# Tuning a nanobody against an eotaxin-like protein

The target was eotaxin-like isoform X1, from Clupeidae.

Target sequence: MILEKTKQVLILTLLVLLSGWVNCQAGKFRRPTKVSTQCCTKVSNAVIRNITEAKPQSALAPCVEAILFITNDGKKFCTNPKARWVKGALKALIMATRLEVDTTSP

Starting nanobody, numbered sequentially along the chain: DVQLVESGGGLVQPGGSLRLSCAASESLDPDDSLAWYRQGPGEQRELVAVIYGQSIIDYADSVKGRFTISRDNAKNMVYLLMSNLRPEDTAVYYCNRVHGRPWGQGTQVTVSS

Every structure and change in binding described here was predicted by a computer model, and none was measured.

## Round 1: Position 31

We began with arginine in place of Asp31, in the binder's CDR1 loop. The aspartate lay against target Pro56 and hydrogen-bonded to target Ser58, including its backbone.

The swap was expected to hurt, and the starting design stayed. The model could not place the variant with confidence. Plausibly, a long, positive side chain could not stand in for a short hydrogen-bond acceptor.

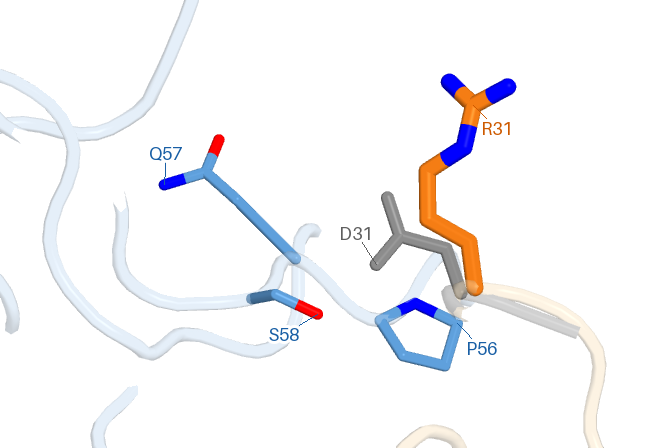
Arginine (orange) in place of Asp31 (gray), overlaid on the earlier pose, with target Pro56, Gln57 and Ser58 in blue. Here and below, any dashes link polar atoms that lie close in one sampled model; some don't hold up in repeat predictions, and the text doesn't count them.

## Round 2: Positions 52 and 101

Next came valine in place of Tyr52 in CDR2, and glutamine in place of Arg101 in CDR3. The tyrosine rested on Leu90 and Ile94 of a target helix, while the arginine only grazed target Asp102.

Together they were predicted to destabilize the complex, and both were dropped. No reliable pose emerged. Valine may have been too short to cover that hydrophobic patch, though either swap could have contributed.

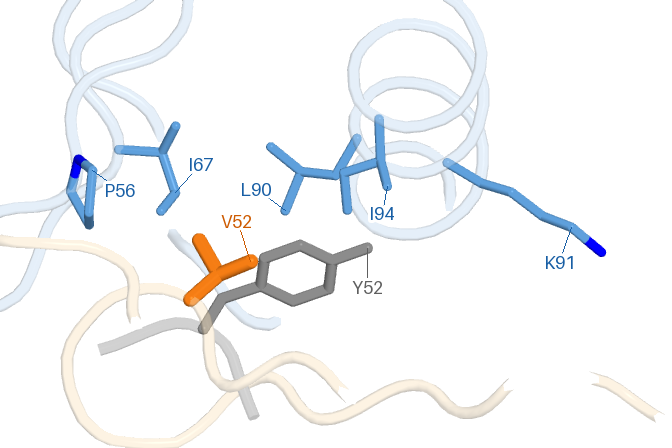
Valine in place of Tyr52, with target Pro56, Ile67, Leu90 and Ile94.

## Round 3: Positions 30 and 52

This round put threonine in place of Pro30 in CDR1, and leucine in place of Tyr52. The proline brushed target Ser58, and the tyrosine covered target Leu90 and Ile94.

The pair was expected to hurt binding and was set aside. Its pose was uncertain. The cause could have been a looser loop without proline, the missing aromatic ring, or both.

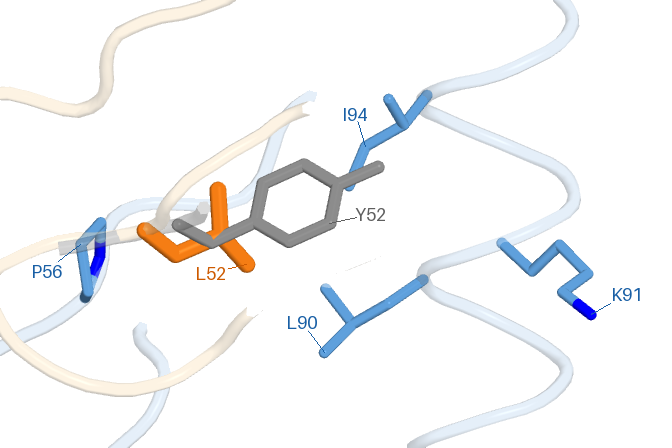
Leucine in place of Tyr52, with target Pro56, Leu90, Lys91 and Ile94.

## Round 4: Position 52

What about leucine in place of Tyr52 alone, changing just the side chain over target Leu90 and Ile94?

That was predicted to destabilize the complex, so tyrosine stayed. Again the binder could not be placed reliably, but now a single swap was responsible. Being hydrophobic was apparently not enough, and the patch may need the reach and flat face of the ring.

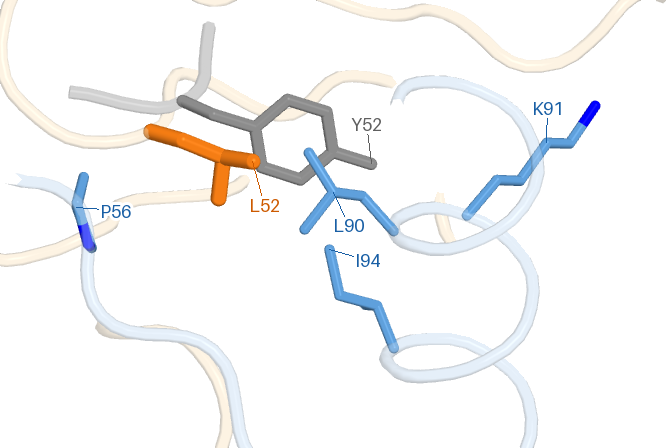
Leucine in place of Tyr52, near target Leu90, Lys91 and Ile94.

## Round 5: Position 101

Back in CDR3, we had phenylalanine in place of Arg101, whose side chain made only glancing contact with target Asp102.

This swap was predicted to stabilize the complex, and the variant became the running best. The pose shifted, and the ring met target Val101, Ser105 and Pro106. Binder Gly100 gained a backbone hydrogen bond to target Arg98, binder Tyr52 reached target Pro56, and binder Asp58 took over from Ile56 against target Lys87. Binder Asp31 lost its hydrogen bonding to target Ser58.

With so much moving, the ring itself need not explain the gain. Removing a positive charge near target Arg98 may have let the loop settle closer.

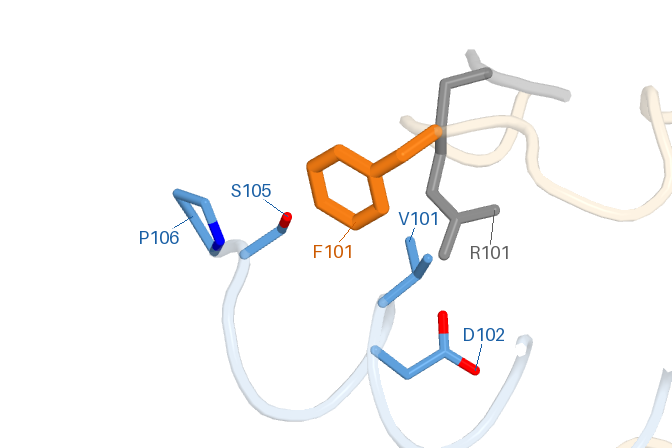
Phenylalanine in place of Arg101, with target Val101, Asp102, Ser105 and Pro106.

## Round 6: Position 55

On that background came asparagine in place of Ser55, a CDR2 residue that hydrogen-bonded to target Glu65.

The change was expected to hurt, and serine was kept. Asparagine still bonded to Glu65, and binder Asp31 regained target Ser58, but binder Phe101 came away from target Ser105 and Pro106. Perhaps fitting a longer side chain into the same bond nudged the whole binder.

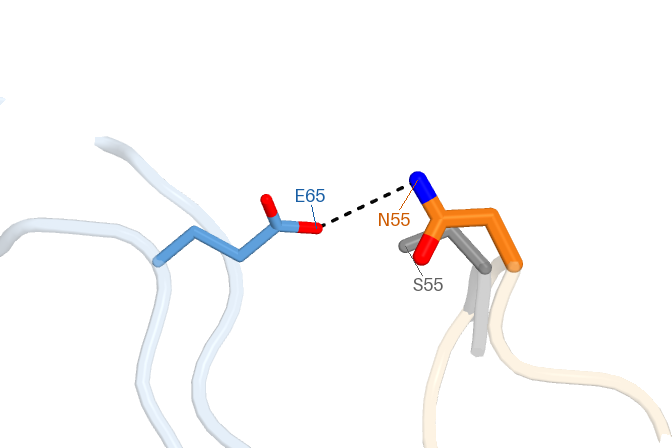
Asparagine in place of Ser55, beside target Glu65.

## Round 7: Positions 98 and 99

Two CDR3 neighbors changed together, with threonine in place of Val98 and alanine in place of His99. The valine sat against target Ile94 and made a backbone hydrogen bond to target Arg98. The histidine leaned on target Thr97.

The prediction was a less stable complex, so neither was kept. Threonine still touched Ile94, but the backbone bond passed to binder Arg97, and alanine hardly reached Thr97. Binder Tyr52 and Phe101 also lost some packing. A hydroxyl beside hydrophobic Ile94 may have been costly, although its effect could not be separated from alanine's.

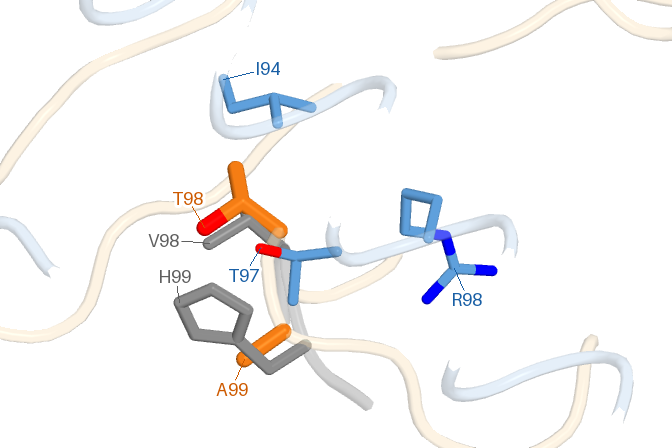
Threonine in place of Val98 and alanine in place of His99, with target Ile94, Thr97 and Arg98.

## Round 8: Position 29

Then came serine in place of Asp29, a CDR1 residue with no lasting contact with the target.

It was expected to hurt, and the running best stood. Serine found no steady partner either, yet binder Phe101 lost target Ser105, and binder Trp103 lost a hydrogen bond to target Asp102. The local contacts did not explain this result.

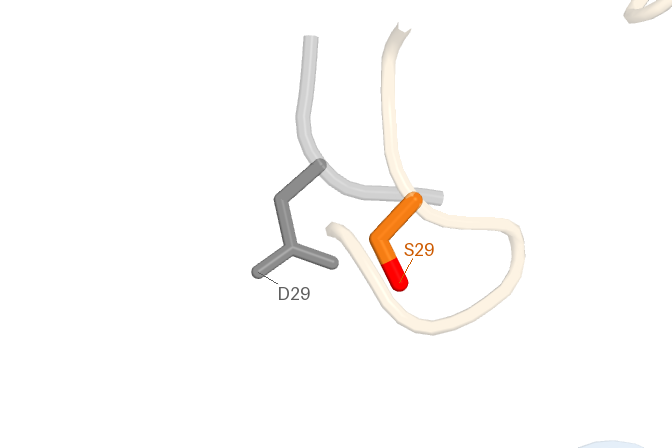
Serine in place of Asp29, with no target residue near enough to draw.

## Round 9: Positions 56 and 99

Here we had leucine in place of Ile56 in CDR2, and asparagine in place of His99. The isoleucine nestled against target Ile67 and Pro81, and the histidine against target Thr97.

The combination was expected to help, and both swaps entered the running best. Leucine kept Ile67 and traded Pro81 for target Lys87. Asparagine held on to Thr97, while binder Phe101 let go of target Pro106. Leucine's different branching may have suited the hydrocarbon stem of the lysine, but neither swap was tested alone.

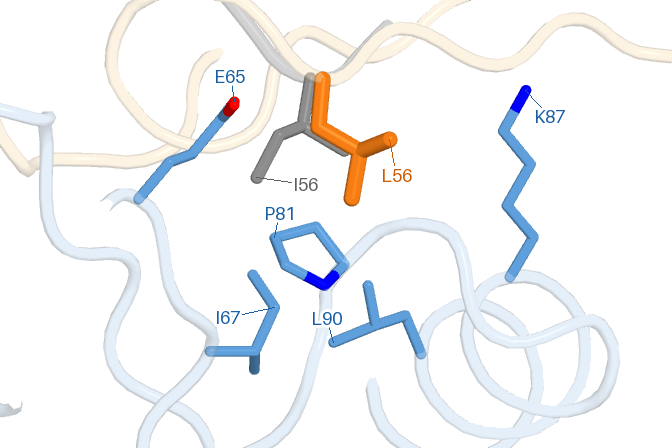
Leucine in place of Ile56, among target Ile67, Pro81, Lys87 and Leu90.

## Round 10: Positions 56 and 101

The next variant carried arginine in place of Leu56 and valine in place of Phe101. The leucine touched target Ile67 and Lys87, and the phenylalanine touched target Ser105.

These swaps were predicted to destabilize the complex severely and were discarded. There was no trustworthy pose to inspect. A positive charge in a hydrophobic site beside Lys87 was a likely culprit, though valine may have shared the blame.

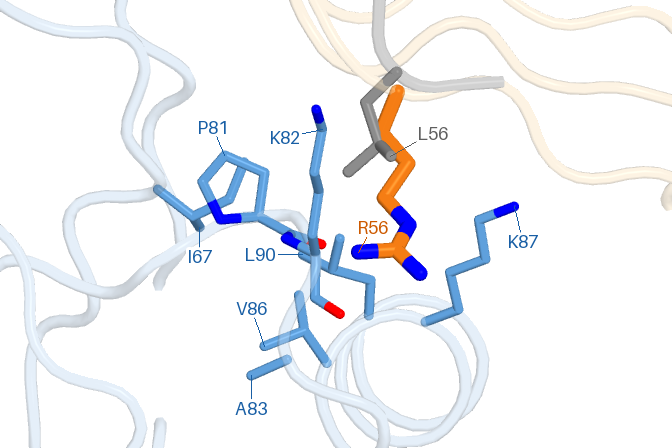
Arginine in place of Leu56, overlaid on the earlier pose, with target Ile67, Pro81, Lys87 and Leu90.

## Round 11: Positions 53 and 99

This time it was isoleucine in place of Gly53 in CDR2, with serine in place of Asn99. The glycine skimmed target Pro56, and the asparagine rested on target Thr97.

The pair was expected to hurt and went no further. Isoleucine did pack against target Pro56, Glu65 and Pro81, but serine nearly lost Thr97, and binder Phe101 left target Ser105. So new packing did not guarantee a gain. Crowding the charged Glu65, or shortening residue 99, may have outweighed it.

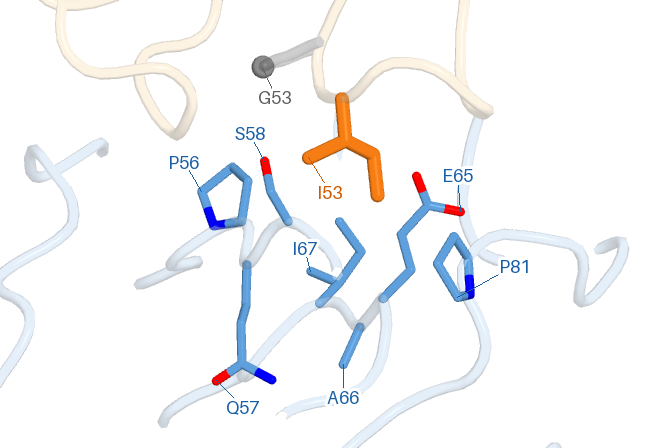
Isoleucine in place of Gly53, with target Pro56, Glu65, Ile67 and Pro81.

## Round 12: Positions 31 and 99

Now glutamine went in place of Asp31, and tyrosine in place of Asn99. The aspartate had been hydrogen-bonding to target Ser58, and the asparagine contacting target Thr97.

A large loss of stability was predicted for the complex, leaving the running best unchanged. The model found no convincing arrangement. Glutamine might have disturbed the Ser58 bond, or tyrosine might have been too bulky beside Thr97.

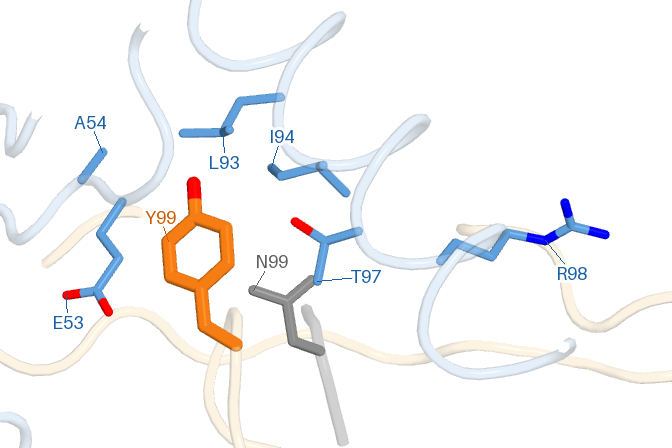
Tyrosine in place of Asn99, with target Ala54, Leu93, Ile94, Thr97 and Arg98.

## Round 13: Position 96

At the base of CDR3 came aspartate in place of Asn96, which lightly touched target Arg98.

The swap was expected to hurt badly, and asparagine stayed. Aspartate formed a salt bridge with Arg98, and binder Val50 reached target Ile94. However, binder Val98 lost its backbone bond to that arginine, and binder Asn99 and Phe101 lost their packing. The salt bridge may have drawn Arg98 away from the loop's backbone, or failed to repay the cost of burying a charge.

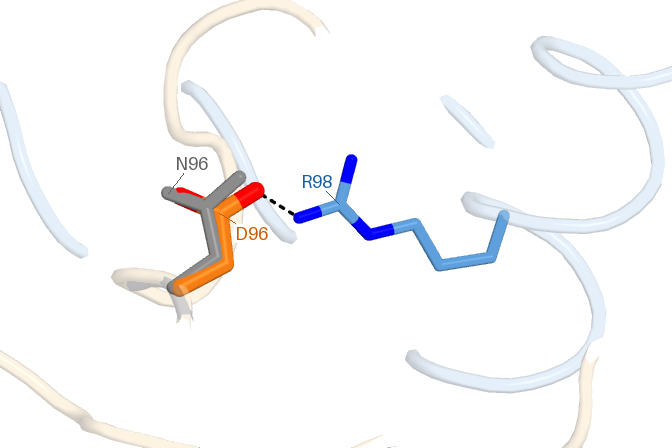
Aspartate in place of Asn96 beside target Arg98, with the old binder overlaid on the new pose.

## Round 14: Position 101

We then had leucine in place of Phe101, whose ring lay against target Ser105.

Predicted stability was essentially unchanged, and the running best kept phenylalanine. Leucine settled against target Val101 instead. That suggested that neither the ring nor its contact with Ser105 was essential.

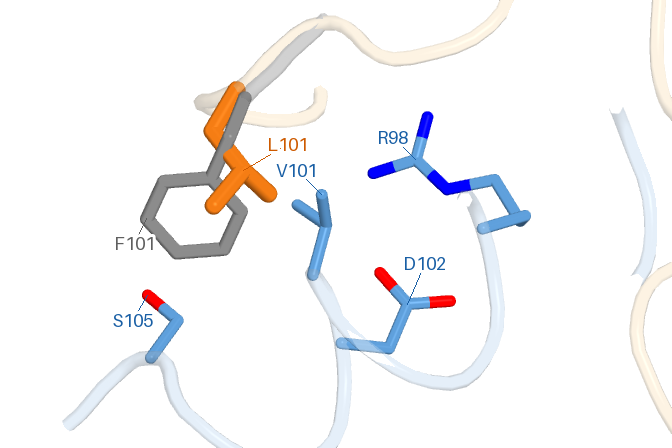
Leucine in place of Phe101, with target Arg98, Val101, Asp102 and Ser105.

## Round 15: Positions 58 and 100

This round combined threonine in place of Asp58 in CDR2 with alanine in place of Gly100 in CDR3. The aspartate lay along target Lys87 and formed a salt bridge with target Lys91. The glycine's backbone hydrogen-bonded to target Arg98.

The swaps were predicted to destabilize the complex sharply, and both were dropped. With the pose unresolved, two explanations remained open. Threonine removed a negative charge beside the lysines, and alanine's methyl group may have hindered a tight turn.

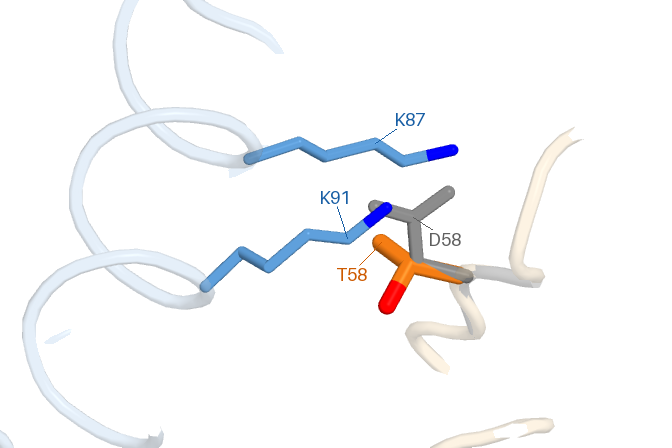
Threonine in place of Asp58, overlaid on the earlier pose, with target Lys87 and Lys91.

## Round 16: Positions 53 and 101

Next were alanine in place of Gly53 and tryptophan in place of Phe101. The glycine just reached target Pro56, while the phenylalanine met target Ser105.

This variant was expected to hurt binding greatly and was not kept. No dependable pose came out. Both swaps added bulk, so crowding at either site was plausible.

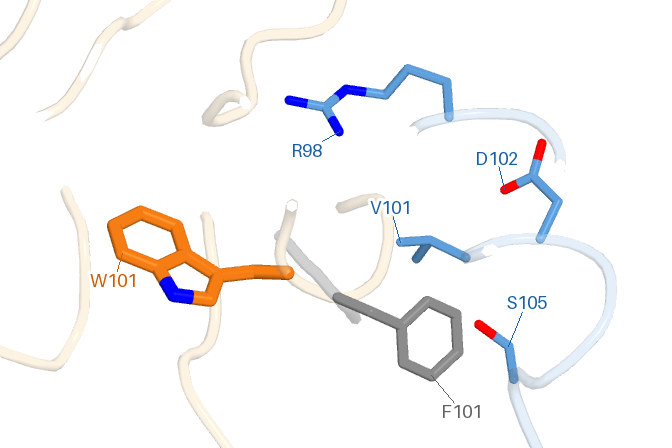
Tryptophan in place of Phe101, with target Arg98, Val101, Asp102 and Ser105.

## Round 17: Positions 33 and 99

Then arginine went in place of Ser33 in CDR1, and phenylalanine in place of Asn99. The serine had faint contact with target Pro56, and the asparagine sat on target Thr97.

Strong destabilization was predicted, so the running best held. The binder's placement was uncertain. As in round 12, a large aromatic residue at 99 may have fitted poorly, but each time another swap clouded the picture.

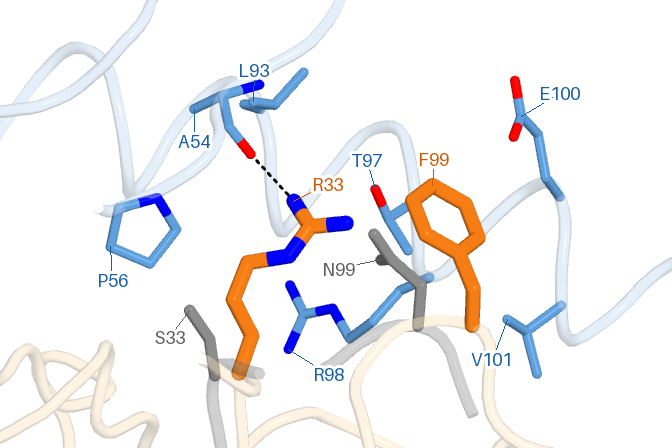
Phenylalanine in place of Asn99 and arginine in place of Ser33, with target Ala54, Pro56, Thr97 and Arg98.

## Round 18: Position 101

What about glycine in place of Phe101, removing the side chain that lay against target Ser105?

The swap was predicted to stabilize the complex and joined the running best. Glycine made its own backbone hydrogen bond to target Arg98. In the binder's framework, Tyr37 moved from that arginine to target Leu99, which binder Arg45 also reached. Binder Asp31 regained target Pro56, while binder Asn99 lost target Thr97.

Glycine's flexibility probably let the backbone fit around Arg98, which seemed to matter more than the packing offered by phenylalanine or leucine.

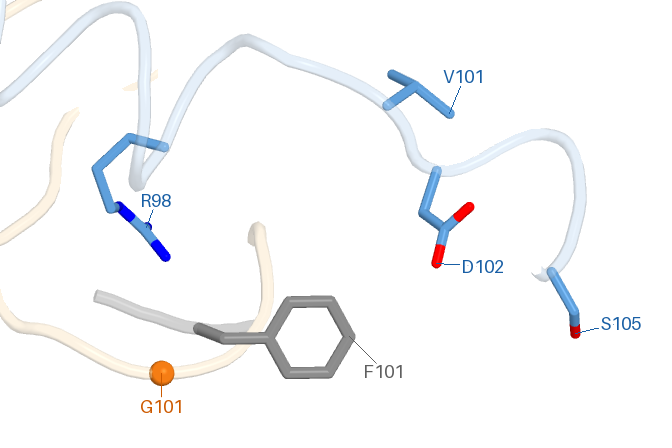
Glycine in place of Phe101, with target Arg98, Val101, Asp102 and Ser105.

## Round 19: Positions 54 and 98

Here the swaps were tyrosine in place of Gln54 in CDR2, and aspartate in place of Val98. The glutamine grazed target Ser58. The valine pressed on target Ile94 and bonded through its backbone to target Arg98.

The pair was expected to hurt a great deal and was rejected. The model could not settle on a pose. A charge against hydrophobic Ile94 was a likely problem, consistent with threonine in round 7, though neither round isolated this position.

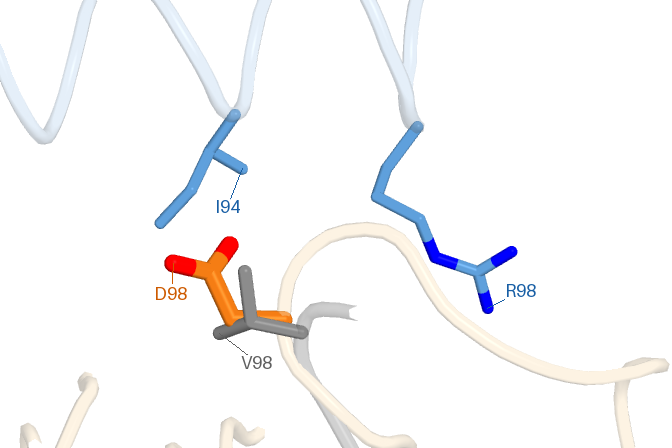
Aspartate in place of Val98, overlaid on the earlier pose, with target Ile94 and Arg98.

## The final design and what the target wants

The overall best was the design from round 18, with leucine in place of Ile56, asparagine in place of His99 and glycine in place of Arg101. Its complex was predicted to be far more stable than the starting one, and its interface was modelled with confidence.

Final sequence: DVQLVESGGGLVQPGGSLRLSCAASESLDPDDSLAWYRQGPGEQRELVAVIYGQSLIDYADSVKGRFTISRDNAKNMVYLLMSNLRPEDTAVYYCNRVNGGPWGQGTQVTVSS

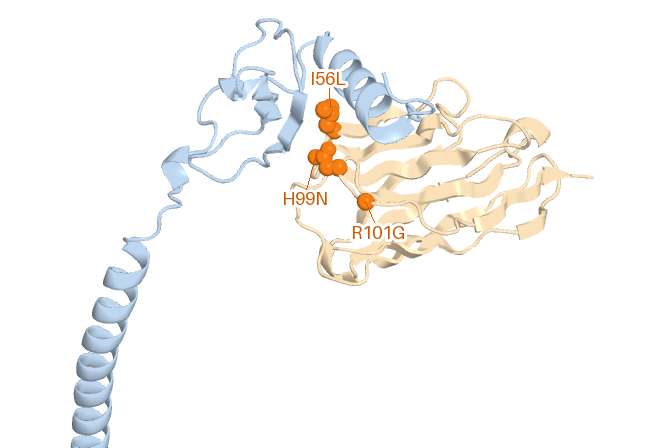
The final complex, with the target pale blue, the binder pale orange and the side chains that differ from the start as orange spheres.

So what did the predictions favor? First, they favored hydrophobic cover for the target's helical face. Binder Tyr52 lay over target Leu90 and Ile94, where leucine was no substitute, and binder Val98 also met Ile94. The binder's framework residues Tyr37, Arg45, Leu47 and Trp103, never varied, extended the contact across target Ile94, Arg98 and Leu99.

Second, they favored holding target Arg98 through the binder's backbone, at Val98, Gly100 and Gly101. Glycine did best at 101, and neutral asparagine was strongly preferred to aspartate at 96, despite the salt bridge.

Third, they favored short polar side chains at binder Asp31 and Ser55, facing target Ser58 and Glu65. Around target Lys87, the best design used binder Leu56, Asp58 and the backbone of Ile57, although the benefit of Leu56 was seen only together with Asn99.

Finally, the predictions argued against arginine at binder position 31 and serine at 29. More tentatively, since these swaps came in pairs, they disfavored a positive charge at 56, a polar residue at 98, the loss of the acid at 58, large aromatic rings at 99, and anything bigger than glycine at 53 or 100.